# Fitting a nanobody to S-adenosylmethionine decarboxylase proenzyme

How do you grip a surface crowded with flexible, charged side chains that are comfortable in water? This site on S-adenosylmethionine decarboxylase proenzyme spans helices and a strand, with many lysines among its acidic and hydrophobic residues.

Target: MPWGKLAIINLYECYPDYLRDKKKIKKFIRELYKNINMNKVGKTIIKRFGKGPLRGYSAMQFIKTSSITAHFDEENNRAFIDIFSCKKFNEKRAEQFSKDFFKAKKSKIKILDRE

Starting nanobody: EVQLVESGGGVVQPGGSLRLSCAASGFTDNFGAMYWYRQAAGIERELIASILLTTIKEYVDSVKGRFTISRDNSENTMYLQMNSLRAEDTGLYYCAKWVMVSSSGYNTFSYSYDVWGQGTLVTVSS

The predicted pose of the binder on its target:
Amino acid sequence: MPWGKLAIINLYECYPDYLRDKKKIKKFIRELYKNINMNKVGKTIIKRFGKGPLRGYSAMQFIKTSSITAHFDEENNRAFIDIFSCKKFNEKRAEQFSKDFFKAKKSKIKILDRE
Amino acid sequence: EVQLVESGGGVVQPGGSLRLSCAASGFTDNFGAMYWYRQAAGIERELIASILLTTIKEYVDSVKGRFTISRDNSENTMYLQMNSLRAEDTGLYYCAKWVMVSSSGYNTFSYSYDVWGQGTLVTVSS
Repeated sequence: MPWGKLAIINLYECYPDYLRDKKKIKKFIRELYKNINMNKVGKTIIKRFGKGPLRGYSAMQFIKTSSITAHFDEENNRAFIDIFSCKKFNEKRAEQFSKDFFKAKKSKIKILDRE
Repeated sequence: EVQLVESGGGVVQPGGSLRLSCAASGFTDNFGAMYWYRQAAGIERELIASILLTTIKEYVDSVKGRFTISRDNSENTMYLQMNSLRAEDTGLYYCAKWVMVSSSGYNTFSYSYDVWGQGTLVTVSS
């Protein structure tokens, strides 16, 4: 019986302006943990760093059941979202919400057990 | 088969109001993003408002404070309330829906695309 799950969500061909907008990213994180019925712990940490083609925002949010992290690739309009939780959540719904928020044309999701 | 049908267009005086509707049918996804676009003569379609779920709303600056997008998922209908209409609001108004084609599995690609309605004409003139 696994202790928890990691949902690995990749978004491709995202709307570029949202990936470069700290306020939009903060809103995404908030709506995501609400959409999967999770409670935040503390503030959302968002920083923009990296060099050249690796430049982009990163976001971290503790939730009561573990964490959400995200990294945004401005060069190629991609987003990489990890949801780590010991509480069940709808992973396909999280993928769909994320894709809809950034208007991504293509996405992929993997699930890994933590055991 | 999926379909979007706009209605509620017409002729209105400057300062007047109209409410546009977009009826969605045949979709399996009730919570995907929906959009209003408008197209004035000789100009490319411009995105003017979007709604995700019932609460995540965005507007272009030129309509902010005058237009309100809303959605009733129980009726599969999106609305655009347009107040304080101006001559520059004249155009063909389209709804669109961002549709995800999901596989049932994991570790495979899912794709999304726009589905468009046929448009409803709004004319703002004295």

All structures and effects on binding here are computed, not measured. Numbering runs sequentially along each chain rather than following an antibody scheme. Each variant modifies the template, meaning the best nanobody so far.

## 1. Positions 32 and 109

G to L at position 32 accompanies F to N at position 109. The glycine grazes target D100, while the phenylalanine rests against target Y12, K106 and K108. The pair is predicted to weaken binding greatly, leaving no reliable pose. Crowding at 32 or lost packing at 109 could be responsible.

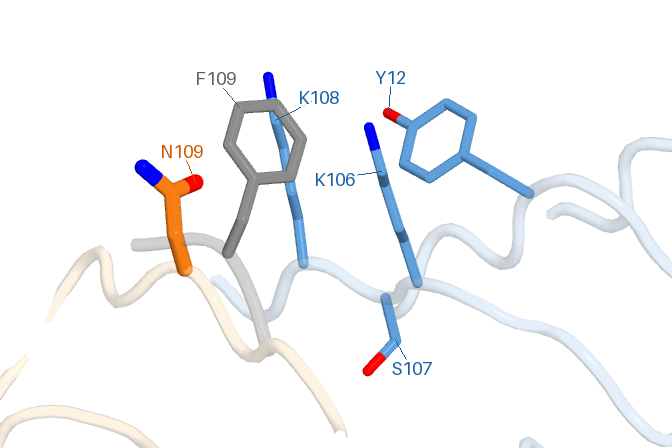
F to N at position 109, with the old side chain gray, the new one orange, and target Y12, K106, S107 and K108 blue. Dashes in these pictures mark polar contacts in a single prediction; a bond that most other predictions lack is treated as absent in the text.

## 2. Positions 35 and 58

This variant combines Y to T at position 35 with E to G at position 58. The tyrosine touches target K103, and the glutamate forms salt bridges with target K24 and K27. Predicted binding is much weaker, with no dependable placement. Removing an acid beside lysines is plausibly costly, though its effect is not isolated.

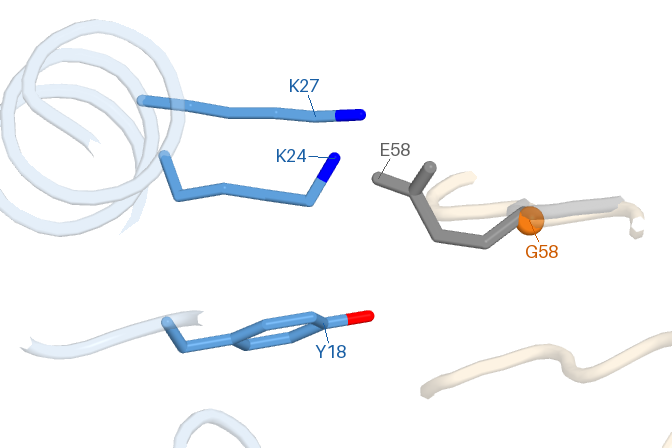
E to G at position 58, overlaid on the earlier pose, near target Y18, K24 and K27.

## 3. Positions 53 and 107

Next come L to Y at position 53 and N to V at position 107. The leucine skims target N35 and F97; the asparagine pairs backbones with target I109 and touches K110. Together they are predicted to weaken binding sharply. Without a credible pose, contacts cannot say why.

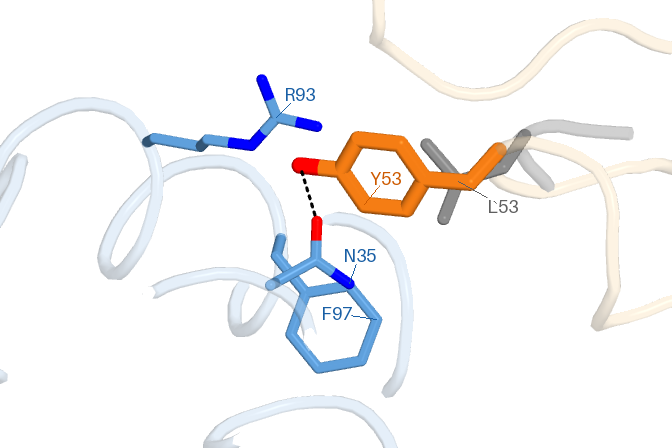
L to Y at position 53 beside target N35, R93 and F97.

## 4. Position 109

F to I at position 109 replaces the ring lying against target Y12, K106 and K108. This is predicted to weaken binding. Isoleucine only brushes target K106, S107 and K108, suggesting that hydrophobicity alone is insufficient: a broad ring probably covers the lysines' hydrocarbon stems better.

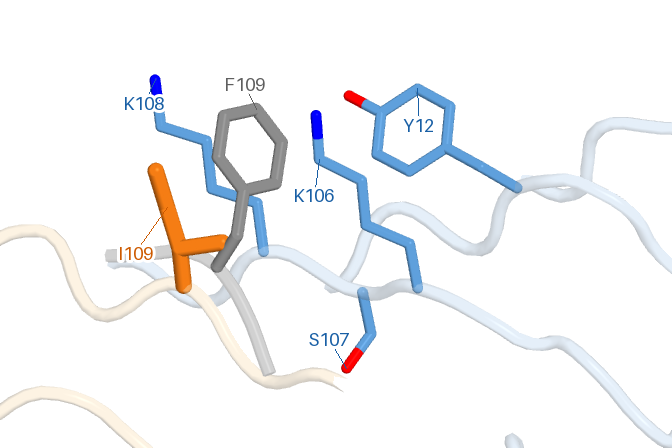
F to I at position 109 among target Y12, K106, S107 and K108.

## 5. Positions 29 and 100

D to T at position 29 joins M to W at position 100. The aspartate hydrogen-bonds to target Q96, and the methionine contacts target Q96 and K99. Predicted binding is essentially unchanged, so the template stays. Threonine loses steady contact, while tryptophan keeps the packing and adds a hydrogen bond to target D100. Loss and gain may cancel.

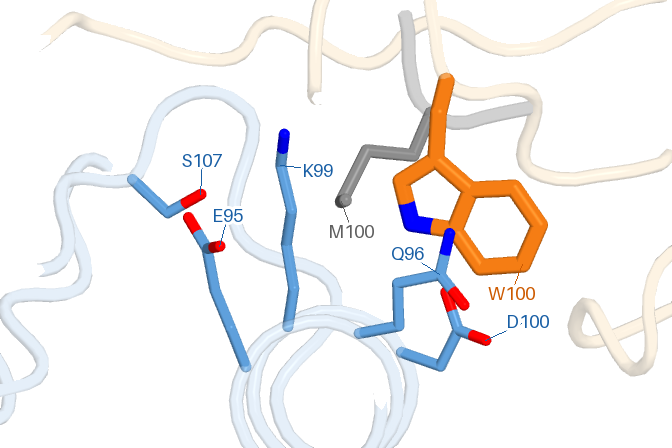
M to W at position 100 near target Q96, K99 and D100.

## 6. Positions 28, 98 and 111

The substitutions are T to P at position 28, W to R at position 98 and Y to V at position 111. The threonine has no lasting contact. The tryptophan lies along target K103 to K105, bonding to A104's backbone; the tyrosine touches target K106 and bonds through its backbone to K99.

The combination is predicted to strengthen binding and becomes the template. Arginine keeps the A104 bond and adds a salt bridge to target D100, while proline remains uninvolved and valine makes only glancing contact. The charge pairing is an attractive explanation, but any of the substitutions could contribute.

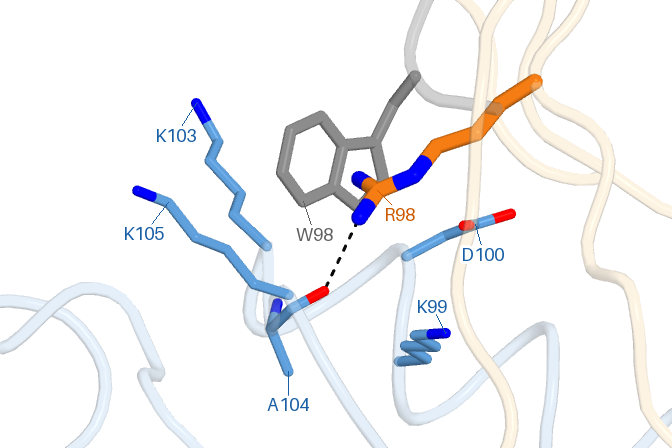
W to R at position 98 with target D100, K103, A104 and K105.

## 7. Position 52

L to D at position 52 changes a CDR2 residue nestled against target F97, D100 and F101. Binding is predicted to weaken drastically, and no reliable pose emerges. A carboxylate here would probably shed water against aromatic rings while facing another acid.

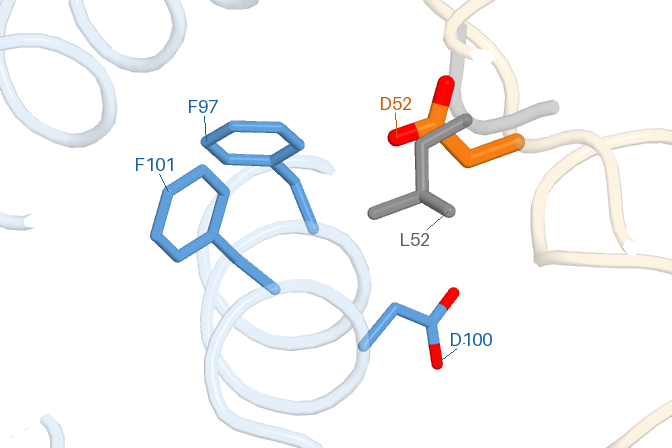
L to D at position 52 beside target F97, D100 and F101.

## 8. Positions 33, 106 and 109

This variant carries A to N at position 33, Y to V at position 106 and F to Q at position 109. The alanine touches target D100 and bonds to it through its backbone. The tyrosine grazes target I109 and K110; the phenylalanine covers target Y12, K106 and K108. Modelled binding weakens greatly, with no convincing placement. Losing the ring at 109 may contribute, as in variant 4.

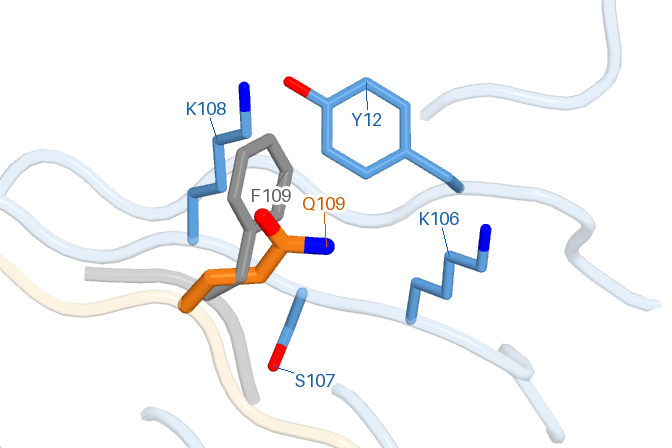
F to Q at position 109 near target Y12, K106, S107 and K108.

## 9. Positions 32, 53 and 110

Here G to Q at position 32 joins L to M at position 53 and S to R at position 110. The glycine skims target Q96 and D100, and the leucine contacts target N35 and F97. The serine hydrogen-bonds to target E95 and, through its backbone, K99 and S107.

The set is predicted to weaken binding severely. Glutamine still makes little contact, and methionine trades target N35 for R93. Arginine keeps the backbone bonds and forms a salt bridge with target E95, but also approaches target K92, where repulsion may offset that attraction.

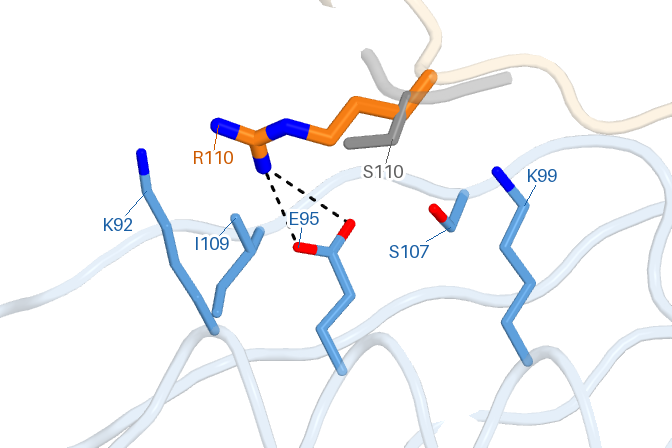
S to R at position 110 among target K92, E95, K99 and S107.

## 10. Positions 106 and 107

Y to R at position 106 and N to D at position 107 alter residues that now only brush the target strand around I109 and K110. Predicted binding strengthens, and both carry forward. Arginine lies against target I111 and forms a salt bridge with D113; aspartate contacts target K110 and hydrogen-bonds to I111's backbone. Matching local charges seems to outweigh some lost packing by binder F109.

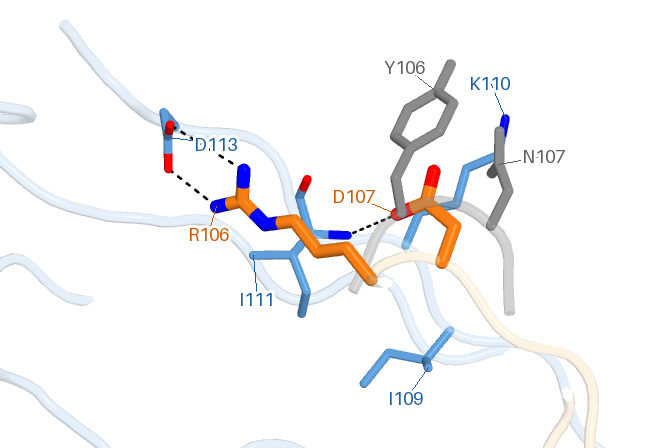
Y to R at position 106 and N to D at position 107, with the old binder overlaid on the new pose, beside target I109, K110, I111 and D113.

## 11. Positions 32, 111 and 112

G to Y at position 32 comes with V to N at position 111 and S to F at position 112. The glycine grazes target Q96 and D100, and the valine grazes target K99, K105 and K106. The serine hydrogen-bonds to target K99 and pairs backbones with K105. Computed binding is far weaker, without a trustworthy pose. Either new ring might be too bulky.

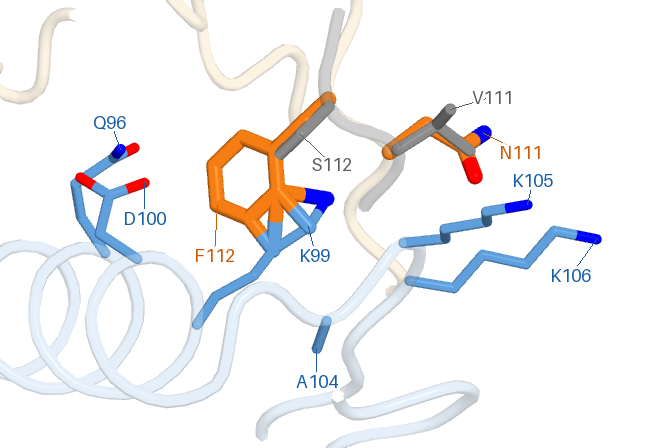
V to N at position 111 and S to F at position 112 near target K99, K105 and K106.

## 12. Position 112

S to G at position 112 trims the residue bonded to target K99 and the K105 backbone. This is predicted to weaken binding. Glycine loses both bonds, and binder R98 loses its salt bridge to target D100. Serine may therefore help organize the surrounding loop.

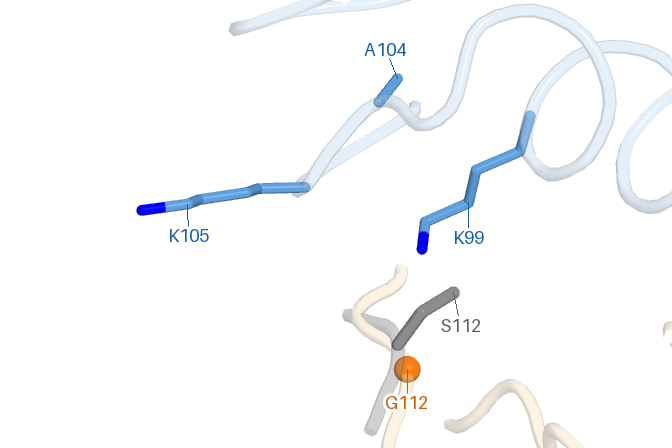
S to G at position 112 beside target K99, A104 and K105.

## 13. Position 33

A to L at position 33 enlarges a CDR1 residue that touches target D100 and bonds to it through its backbone. The substitution is predicted to strengthen binding and enters the template. Leucine preserves those contacts and reaches target K103, whose backbone now bonds to binder R98. The extra hydrocarbon probably fills space along the lysine stem.

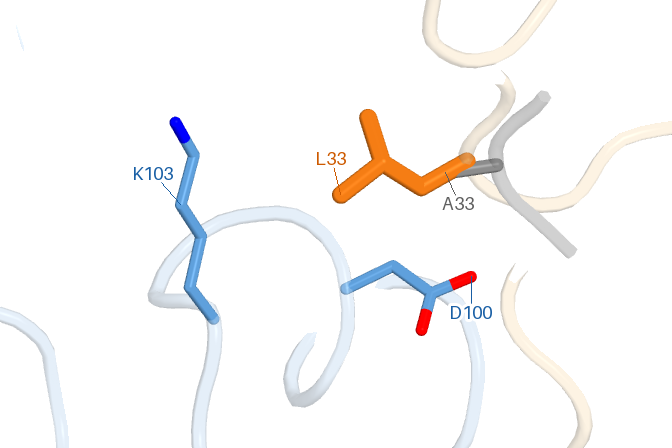
A to L at position 33 with target D100 and K103.

## 14. Position 112

S to F at position 112, now alone, replaces the serine bonded to target K99 and K105. Predicted binding weakens dramatically, and the pose is unresolved. Taken with the glycine result, this suggests a need for a small hydrogen-bonding side chain.

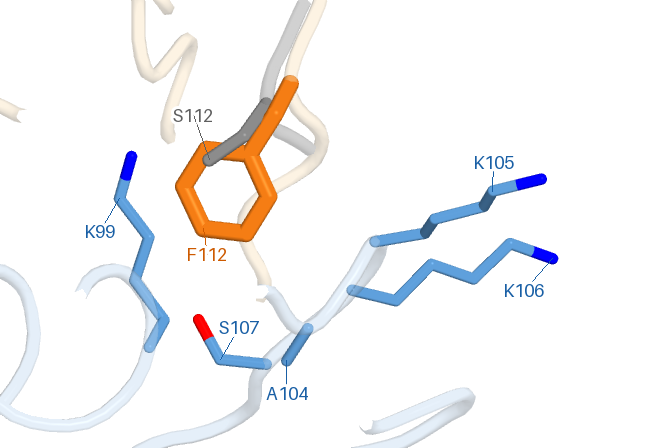
S to F at position 112 near target K99, A104, K105 and K106.

## 15. Positions 98, 106 and 108

This variant combines R to K at position 98, R to I at position 106 and T to I at position 108. Binder R98 pairs with target D100 and bonds to the backbones of K99, K103 and A104. Binder R106 engages target I111 and D113, while the threonine bonds to target K92 and I109.

Binding is predicted to weaken. Lysine makes only a backbone bond to target Q96, and position 106 loses steady contact. Isoleucine 108 keeps its backbone pairing with target I109 and packs there, but loses K92. Lysine apparently cannot reproduce arginine's branched bonding network, although the other losses may matter too.

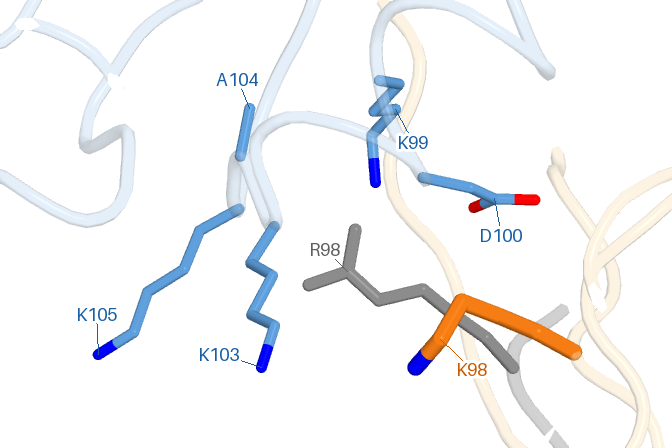
R to K at position 98 among target K99, D100, K103 and A104.

## 16. Positions 52 and 106

L to K at position 52 accompanies R to H at position 106. The leucine sits against target F97, D100 and F101; the arginine contacts target I111 and D113. The pair is predicted to weaken binding greatly, giving no dependable pose. As in variant 7, charge may suit the aromatic patch poorly, though losing the D113 salt bridge could contribute.

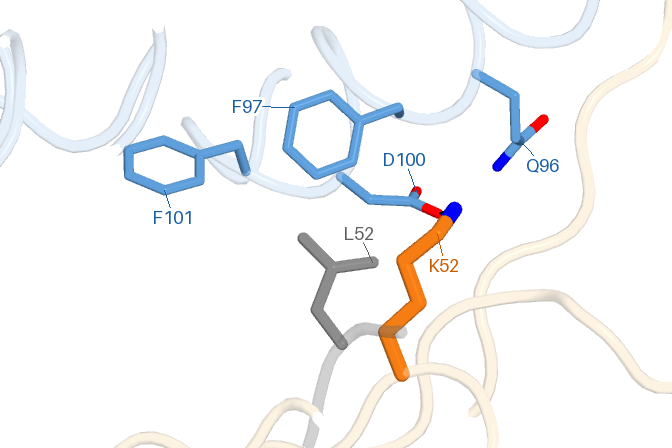
L to K at position 52 beside target Q96, F97, D100 and F101.

## What this target wants

The best design is variant 13, predicted to bind far more strongly than the start. It carries P28, L33, R98, R106, D107 and V111.

Final nanobody: EVQLVESGGGVVQPGGSLRLSCAASGFPDNFGLMYWYRQAAGIERELIASILLTTIKEYVDSVKGRFTISRDNSENTMYLQMNSLRAEDTGLYYCAKRVMVSSSGRDTFSVSYDVWGQGTLVTVSS

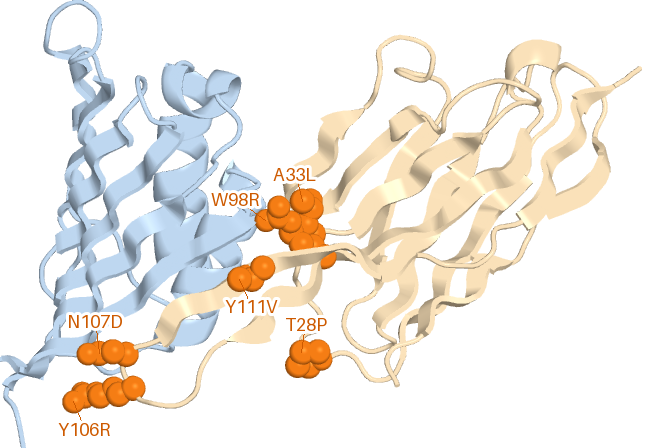
The final complex, with the target pale blue, the binder pale orange and substituted side chains as orange spheres.

On the helical side, the predictions favor hydrophobic packing: binder L52 against target F97 and F101, and L33 reaching target K103. Along the strand, they favor CDR3 backbone pairing through positions 108, 110 and 112, with an aromatic ring at 109 and a small hydroxyl side chain at 112.

They also favor locally matched charges, although these were changed only in combinations: binder R98 at target D100, R106 at target D113, D107 beside target K110, and E58 near target K24. The same predictions argue against charge at 52, losing the ring at 109, and glycine or bulk at 112. Less certainly, they discourage enlarging binder G32 or placing a positive charge at 110, close to target K92.